# Mutating an antibody against an archaeal OB domain-containing protein

The target, an OB domain-containing protein from Archaea: MANKRARRRGILKSSVQRLQVKDLKPNRPINRLDLIVLRVYPRRLIYSETYTGPVAAACGRDETGLVGIILWNEQIDLIRIGDIIRFESGWCQMRDGELVVSTGLHGKLRIIDR

The starting antibody Fv, with heavy (HC) and light (LC) chains each numbered sequentially: VH: QVQLQESGAEVMKPGASVKISCKATGYVDSDYYMEWMKQRPGGGLEYIGEIYLGSGSTYYNEKFKGKATFTADTSSNTAYMQLSSLTSEDSAVYYCARGFLALAYWGQGTTLTVSS VL: DIELTQSPATLSVTPGDSVSLSCRASQSVYEVLHWYQQKSHEPPRLLIKYAEFLASGIPSRFSGSGSGTDFTLSINSVETEDFGMYFCGQNYTNLITFGGGTKLEIK

Backbone model:
Amino acid sequence: MANKRARRRGILKSSVQRLQVKDLKPNRPINRLDLIVLRVYPRRLIYSETYTGPVAAACGRDETGLVGIILWNEQIDLIRIGDIIRFESGWCQMRDGELVVSTGLHGKLRIIDR
Amino acid sequence: QVQLQESGAEVMKPGASVKISCKATGYVDSDYYMEWMKQRPGGGLEYIGEIYLGSGSTYYNEKFKGKATFTADTSSNTAYMQLSSLTSEDSAVYYCARGFLALAYWGQGTTLTVSS
Amino acid sequence: DIELTQSPATLSVTPGDSVSLSCRASQSVYEVLHWYQQKSHEPPRLLIKYAEFLASGIPSRFSGSGSGTDFTLSINSVETEDFGMYFCGQNYTNLITFGGGTKLEIK
């Protein structure tokens, strides 16, 4: 009886792998993060050793806070204000005094509600 | 942590040009915009425009096209604003500012006085 | 251009009073409105980003609310260091615009 309740709480914790904005830390991977998109700023071209192409800054939130977003290439045209988006295996960094999330090297970005 | 240091106060004659600098220090990458604002004495803030330091790409408030010109030196993390054909209307404090979402970092301001 | 109209133009208070400052946009900026403080002979300082989120290092007596066209900055129990100018600003569009400001002064 007690183990069934403890297992259910443990299973519930493991099935809730989603981070919240308040839990983000710079220079850390993101298993899963869901955000509503508040703004997508105009794109710009960058030329770096690791990436050449368009980039856009954006802003998202959940019920716990506000976070910056970096969108790469085709992600920019995918995302609209009001979308609920999901990062999987993403990356968190500090930029200009803001926590900022992106897909990083290996992450994925999906629209989960429009 | 970013700090923005502007060049010193300027006193200029009408018709001259002036170049104001804004140097970023701290742990700063070059992949950012620098925003420029004008503030007349006792007045509000007026947006002049921006430069993206990575490429030199610019955007100007239409009101300041032909008046302001932005350039940048990425090796020194310094942005520049040149004001041309100065008049008394150009007497103001000029700010550079930046931030990822909102303007979190501001220079100390450059006072420009254009005296006839 | 998105025009931001601030009211009142001047607010005279005694330290310890609680106050609210208004900013009204000529068209919706959603949540993309920020609040700045400017003391005499100083650059502006970011207080509130995206209508309601405190900037780093800002005391919790400051708060913001609103969306769309109507926004409020509130100061709970004004301190002597809070006197100065307060501006709203939007960057929803590429053309950043600011309100005319509200002066918070000692009564």

All structures and binding effects here are computed, and only experiments could confirm them.

## Candidate 1: HC Val28 to Thr, Asp31 to Ser, Leu101 to Phe; LC Asn91 to Asp

Problem: HC Leu101 packs against target Cys59, Leu66, Gly68 and Glu98, and HC Asp31 salt-bridges target Arg95. True or false: these mutations are predicted to favor binding over the template, the best design so far.

Solution: False; predicted binding is about the same, so the template stays. HC Phe101 adds target Val67 but loses a backbone hydrogen bond to Tyr41. HC Ser31 loses the salt bridge, while LC Asp91 hydrogen-bonds to target Arg39 and Tyr41. Gains and losses may cancel.

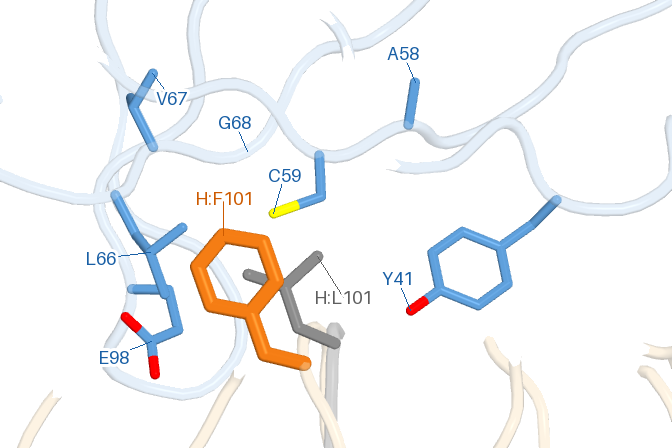
HC Leu101 to Phe near target Cys59, Leu66 and Val67, with the old side chain gray, the new orange and the target blue. Throughout, dashed lines are the polar contacts of just the one model drawn; some don't hold up in repeat predictions, and the text doesn't count them.

## Candidate 2: HC Tyr52 to Trp, Arg98 to Gly; LC Tyr50 to Val, Phe53 to Gln

Problem: HC Arg98 salt-bridges target Asp96. LC Tyr50 lies against target Leu38, Arg39, Cys59 and Leu66 and hydrogen-bonds to Tyr41. What binding outcome is expected?

Solution: Likely much impaired, with no reliable pose. Removing a salt bridge and two LC rings together plausibly strips too much from the interface.

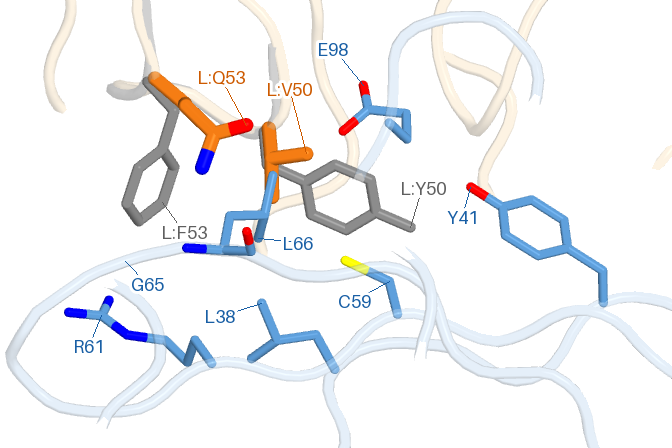
LC Tyr50 to Val and Phe53 to Gln, overlaid on the template's pose near target Tyr41 and Leu66.

## Candidate 3: HC Arg98 to Ile, Leu101 to Ile, Tyr105 to Met; LC Glu52 to Asn

Problem: HC Arg98 and Tyr105 both meet target Asp96, and LC Glu52 pairs with target Arg61. What is the predicted consequence for engagement?

Solution: Probably far weaker engagement; the model cannot place the antibody confidently. Neutral replacements forfeit two salt bridges, and branching near the backbone may suit HC position 101 poorly.

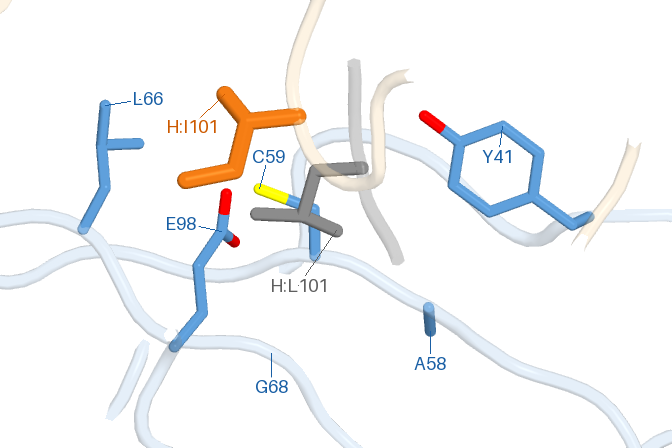
HC Leu101 to Ile near target Tyr41, Cys59 and Leu66.

## Candidate 4: HC Gly99 to Ala, Tyr105 to Asn; LC Tyr50 to Ile, Glu52 to Trp

Problem: HC Gly99 grazes target Asp96, while LC Tyr50 and Glu52 hold target Tyr41 and Arg61, respectively. Would modelled binding differ from the template's?

Solution: Yes, it is far weaker, and no dependable pose emerges. Isoleucine keeps hydrophobic bulk but lacks tyrosine's flat ring and hydroxyl, one possible cause among several.

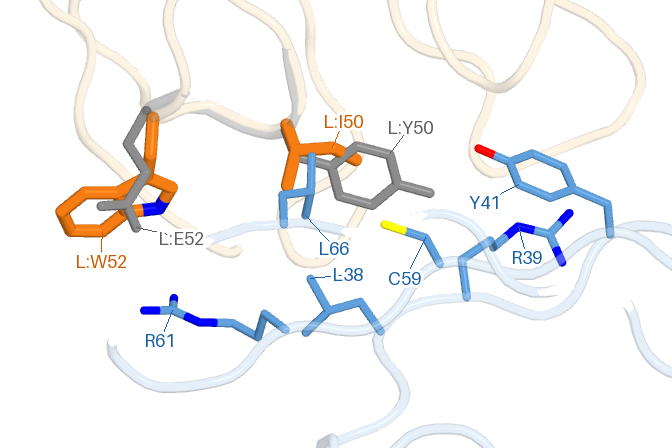
LC Tyr50 to Ile and Glu52 to Trp, overlaid on the template's pose near target Tyr41 and Arg61.

## Candidate 5: HC Asp31 to Ser, Gly56 to Asp; LC Phe53 to Met, Asn91 to Pro

Problem: LC Phe53 covers target Arg61, Gly65 and Leu66, and LC Asn91 brushes target Arg39 and Tyr41. What would you expect against the target?

Solution: Expect much weaker binding, with the pose uncertain. HC Ser31 was tolerated in candidate 1, so suspicion falls more on the lost ring or on proline distorting its loop.

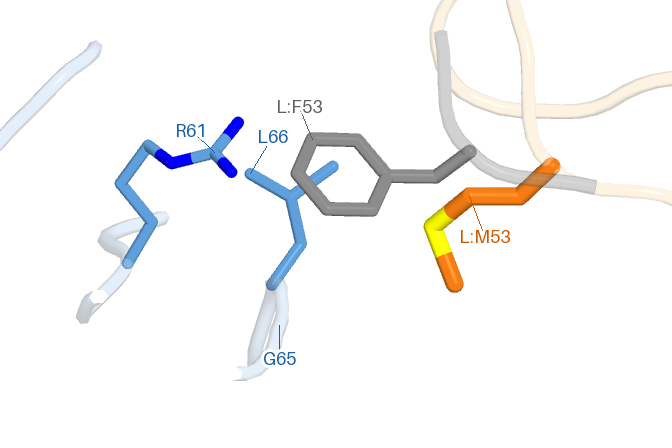
LC Phe53 to Met near target Arg61, Gly65 and Leu66.

## Candidate 6: HC Tyr105 to Glu; LC Glu31 to Asp, Phe53 to Leu, Asn91 to Glu

Problem: HC Tyr105 rests on target Asp96, and LC Phe53 on target Leu66. True or false: these mutations are predicted to favor binding.

Solution: False; they strongly disfavor it in the model, leaving no trustworthy pose. HC Glu105 would bring negative charge toward target Asp96, and leucine may cover less surface than the ring.

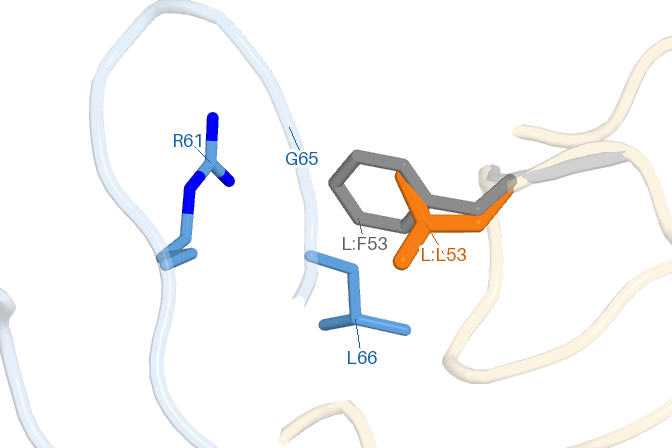
LC Phe53 to Leu, overlaid on the template's pose near target Arg61, Gly65 and Leu66.

## Candidate 7: HC Tyr32 to Arg, Tyr52 to Gln, Phe100 to Ile; LC Asn91 to Tyr

Problem: HC Phe100 nestles among target Ala57, Gly68, Ile70, Glu98 and Val100, while HC Tyr32 skims target Asp96. What is the expected binding outcome?

Solution: Likely severely impaired, without a settled pose. Isoleucine may underfill this largely nonpolar site, though the other mutations could contribute.

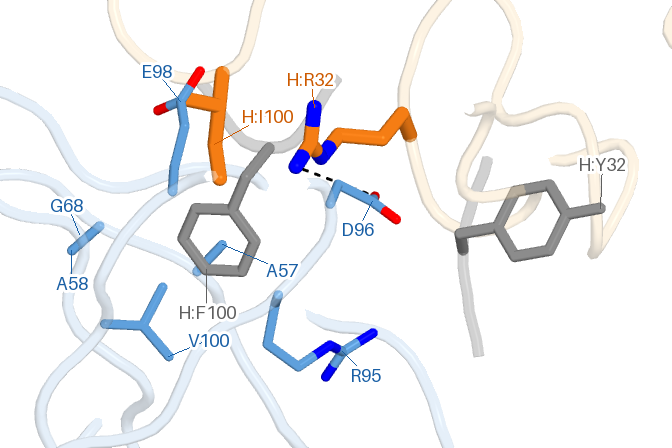
HC Phe100 to Ile and Tyr32 to Arg near target Ala57, Asp96 and Val100.

## Candidate 8: HC Ser55 to Asn; LC Tyr92 to Trp

Problem: HC Ser55 grazes target Leu45. LC Tyr92 packs against target Arg39 and shares a backbone hydrogen bond with it. What do you predict for engagement?

Solution: Probably stronger engagement, and this becomes the template. LC Trp92 keeps both interactions and reaches target Ile81, while HC Asn55 still only grazes target Leu45. The larger ring plausibly outweighs packing lost at target Ile46 and Gly68.

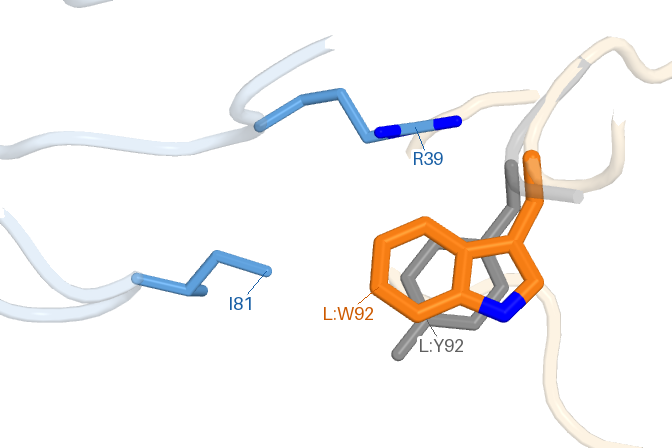
LC Tyr92 to Trp near target Arg39 and Ile81.

## Candidate 9: HC Leu101 to Phe; LC Tyr50 to Asp

Problem: Both original residues touch target Tyr41, Cys59 and Leu66. Would the antibody be predicted to bind any differently?

Solution: Yes, far more weakly, with no credible pose. Candidate 1 tolerated HC Phe101, so the likelier cause is LC Asp50, a short, charged residue facing a largely nonpolar patch.

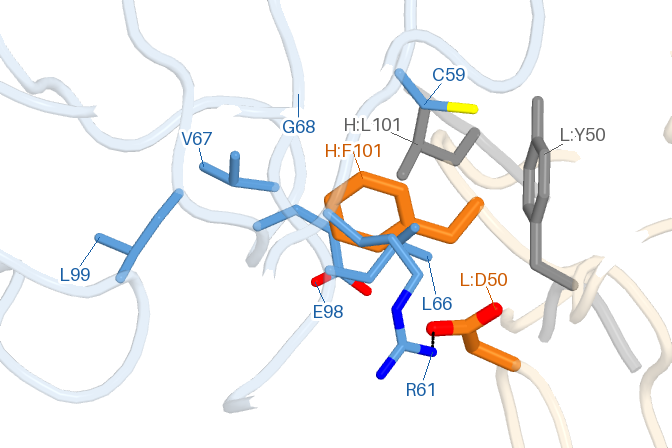
HC Leu101 to Phe and LC Tyr50 to Asp near target Cys59, Arg61 and Leu66.

## Candidate 10: HC Tyr27 to Phe, Tyr52 to Ser, Arg98 to Lys; LC Tyr50 to Leu

Problem: HC Tyr52 now leans on target Arg44, HC Arg98 pairs with target Asp96, and LC Tyr50 hydrogen-bonds to target Tyr41. What would you expect?

Solution: Expect far weaker binding; the placement is unreliable. Lysine keeps the charge but not arginine's forked geometry, and leucine cannot supply tyrosine's hydrogen bond. Either may matter.

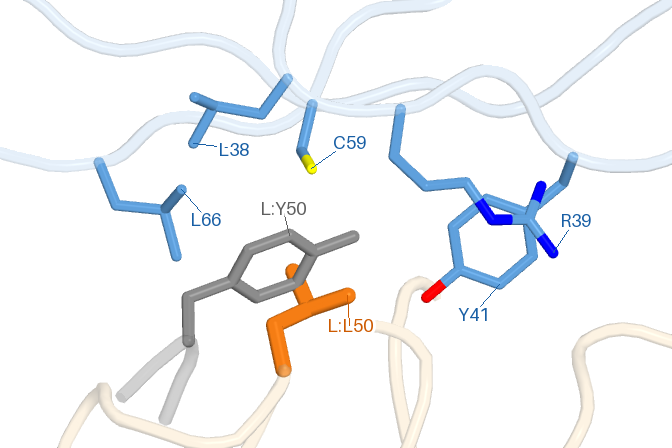
LC Tyr50 to Leu near target Leu38, Tyr41 and Leu66.

## Candidate 11: HC Tyr27 to Arg, Asn55 to Ser, Gly99 to Thr; LC Phe53 to Lys

Problem: HC Gly99 sits near target Asp96, and LC Phe53 against target Arg61. True or false: these mutations would favor predicted binding.

Solution: False; predicted binding falls steeply and the pose becomes uncertain. LC Lys53 may repel target Arg61, and threonine may crowd the HC loop.

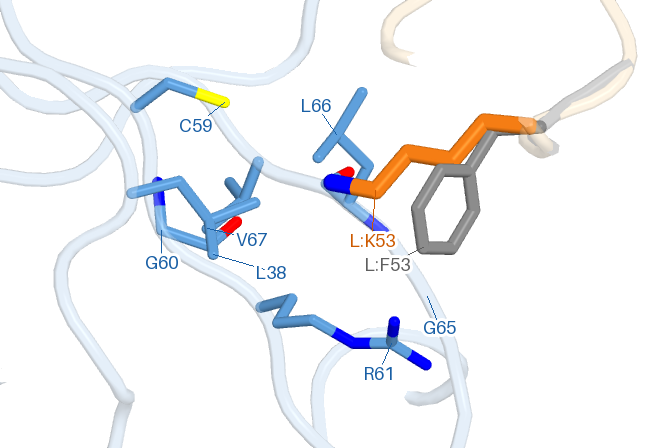
LC Phe53 to Lys, overlaid on the template's pose near target Arg61 and Leu66.

## Candidate 12: HC Tyr32 to Ser, Tyr105 to Phe; LC Phe53 to Tyr, Asn94 to Asp

Problem: HC Tyr32 skims target Asp96, HC Tyr105 covers target Asp96 and Gly97, and LC Phe53 covers target Arg61, Gly65 and Leu66. LC Asn94 brushes target Pro42. What binding outcome is expected?

Solution: Likely improved, and all four carry forward. HC Ser32 hydrogen-bonds to target Asp96. Elsewhere, HC Asp29 gains a salt bridge to target Arg95, and HC Asn55 a hydrogen bond to target Leu45's backbone. These may outweigh the loss of contacts with target Arg61 and a hydrogen bond to Gly97. Both swapped rings keep most of their packing.

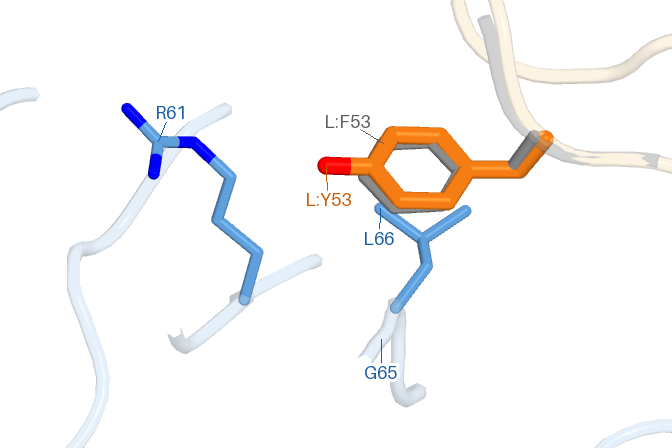
LC Phe53 to Tyr near target Arg61, Gly65 and Leu66.

## Candidate 13: HC Asp29 to Arg, Tyr52 to His

Problem: HC Asp29 salt-bridges target Arg95, and HC Tyr52 lies against target Arg44 and Ile46. What is the predicted effect on engagement?

Solution: Probably much weaker engagement. HC Arg29 puts positive charge beside target Arg95, likely turning attraction into repulsion. HC His52 only grazes target Ile46, and HC Asp31 loses a salt bridge to target Arg44.

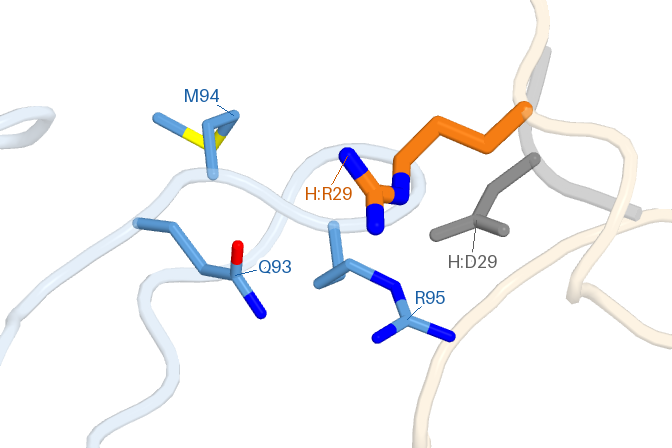
HC Asp29 to Arg near target Met94 and Arg95.

## Candidate 14: HC Leu101 to Ala; LC Val32 to Ile

Problem: HC Leu101 fits among target Cys59, Leu66, Gly68 and Glu98, and LC Val32 touches target Arg39. Would predicted binding change?

Solution: Yes, it weakens greatly, with no convincing pose. Alanine probably leaves a gap in the interface, though crowding by LC Ile32 cannot be excluded.

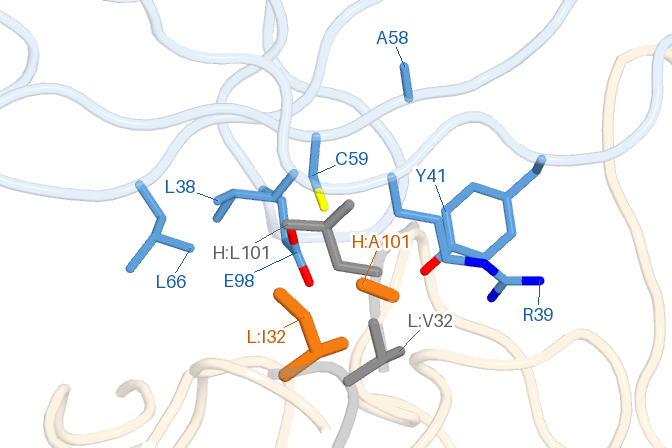
HC Leu101 to Ala and LC Val32 to Ile near target Arg39, Cys59 and Leu66.

## Candidate 15: HC Gly99 to Ser, Phe105 to Tyr; LC Val32 to Pro, Tyr53 to Ile

Problem: LC Val32 meets target Arg39, and LC Tyr53 covers target Gly65 and Leu66. What would you expect against the target?

Solution: Expect much weaker binding and an unresolved pose. HC Tyr105 served in earlier templates, which points toward the lost glycine, the new proline or the missing LC ring.

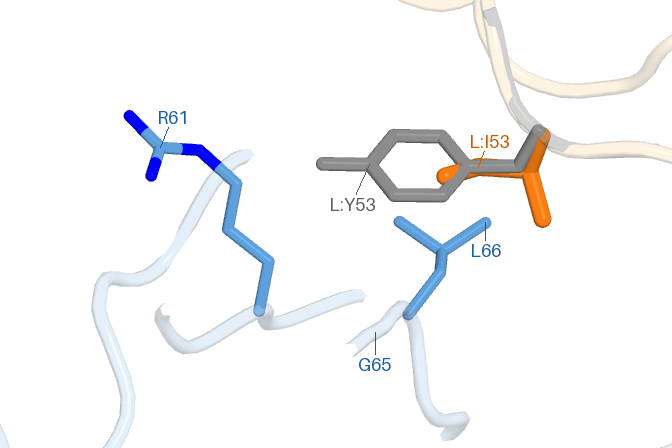
LC Tyr53 to Ile, overlaid on the template's pose near target Gly65 and Leu66.

## Candidate 16: HC Tyr52 to Leu; LC Tyr30 to His, Glu31 to Leu, Asn91 to His

Problem: HC Tyr52 contacts target Arg44 and Ile46. LC Tyr30 and Glu31 have no lasting contacts, and LC Asn91 brushes target Arg39 and Tyr41. True or false: these mutations are predicted to favor binding.

Solution: True, and this becomes the template. LC Leu31 packs against target Leu38, while LC His91 lies against target Tyr41 and forms a backbone hydrogen bond with Arg39. LC Asp94 gains a salt bridge to that arginine. HC Leu52 keeps only target Arg44, so the benefit plausibly comes from the LC.

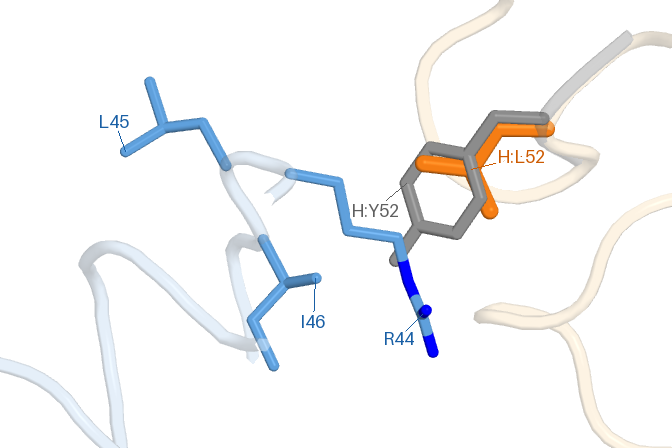
HC Tyr52 to Leu near target Arg44 and Ile46.

## Candidate 17: LC Val32 to Pro, Tyr50 to Arg

Problem: Both original residues pack against target Arg39, and LC Tyr50 also spans target Leu38, Cys59 and Leu66. What is the expected binding outcome?

Solution: Likely greatly impaired, with no firm pose. Arginine would bring like charge toward target Arg39, and proline may reshape its loop.

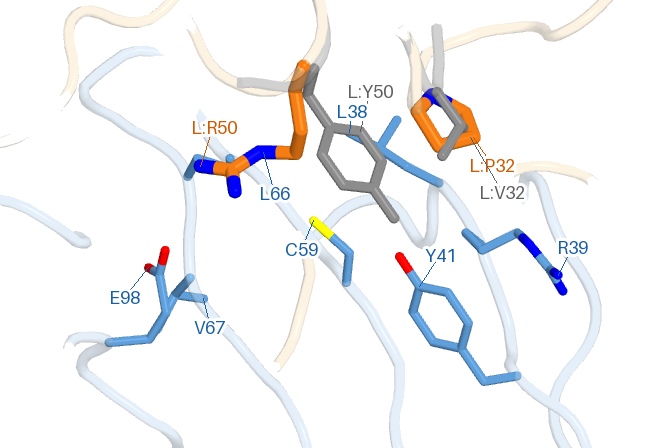
LC Tyr50 to Arg and Val32 to Pro, overlaid on the template's pose near target Arg39 and Tyr41.

## Candidate 18: HC Asp29 to Glu, Leu52 to Ser, Asn55 to Gly; LC Tyr53 to Asp

Problem: HC Asp29, Leu52 and Asn55 engage target Arg95, Arg44 and Leu45, respectively, and LC Tyr53 covers target Gly65 and Leu66. What do you predict for engagement?

Solution: Probably weaker engagement. HC Glu29 loses the salt bridge despite keeping the charge, HC Ser52 loses contact, and HC Gly55 loses the hydrogen bond. LC Asp53 retains only target Leu66. These losses likely add up.

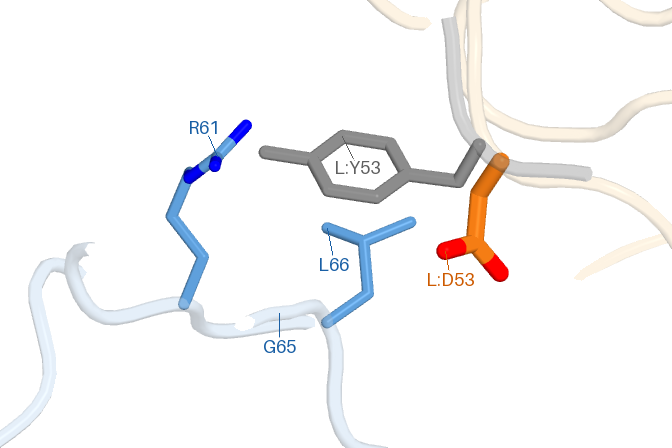
LC Tyr53 to Asp near target Gly65 and Leu66.

## What the predictions favor

Candidate 16, which also carries the mutations of candidates 8 and 12, is the best overall. Its modelled interface is confident, and it is predicted to bind far better than the starting antibody.

Its sequence: VH: QVQLQESGAEVMKPGASVKISCKATGYVDSDSYMEWMKQRPGGGLEYIGEILLGNGSTYYNEKFKGKATFTADTSSNTAYMQLSSLTSEDSAVYYCARGFLALAFWGQGTTLTVSS VL: DIELTQSPATLSVTPGDSVSLSCRASQSVHLVLHWYQQKSHEPPRLLIKYAEYLASGIPSRFSGSGSGTDFTLSINSVETEDFGMYFCGQHWTDLITFGGGTKLEIK

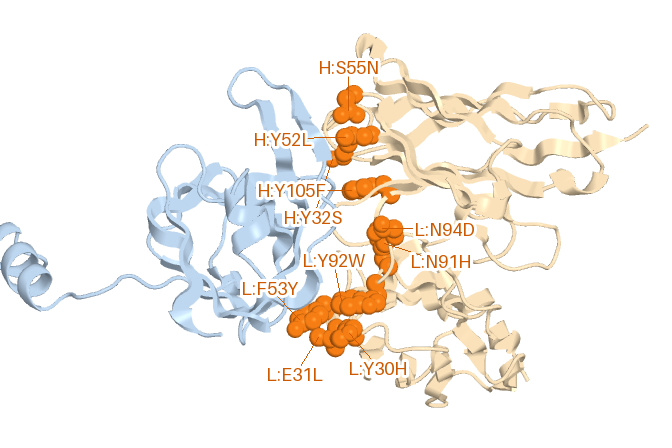
The final complex, with the target pale blue, the antibody pale orange and mutated side chains as orange spheres.

Because mutations came in groups, individual preferences are inferences. On the target's strands, the predictions favor a ring at HC 100 against Ala57, Ile70 and Val100, and a large hydrophobe at HC 101 against Cys59 and Leu66. They also favor tyrosine at LC 50, which hydrogen-bonds to target Tyr41, and an aromatic at LC 53. Around target Arg39, they favor LC Leu31, Val32, His91, Trp92 and Asp94.

Charges are best kept complementary: HC Asp29 and Asp31 for target Arg95, HC Arg98 for target Asp96, and LC Lys49 for target Glu98. Beside target Asp96, the models favor a small hydrogen-bond donor at HC 32, glycine at HC 99 and a ring at HC 105.

They disfavor like charges facing each other, prolines in the LC contact loops, and trading the central rings for aliphatic or charged side chains.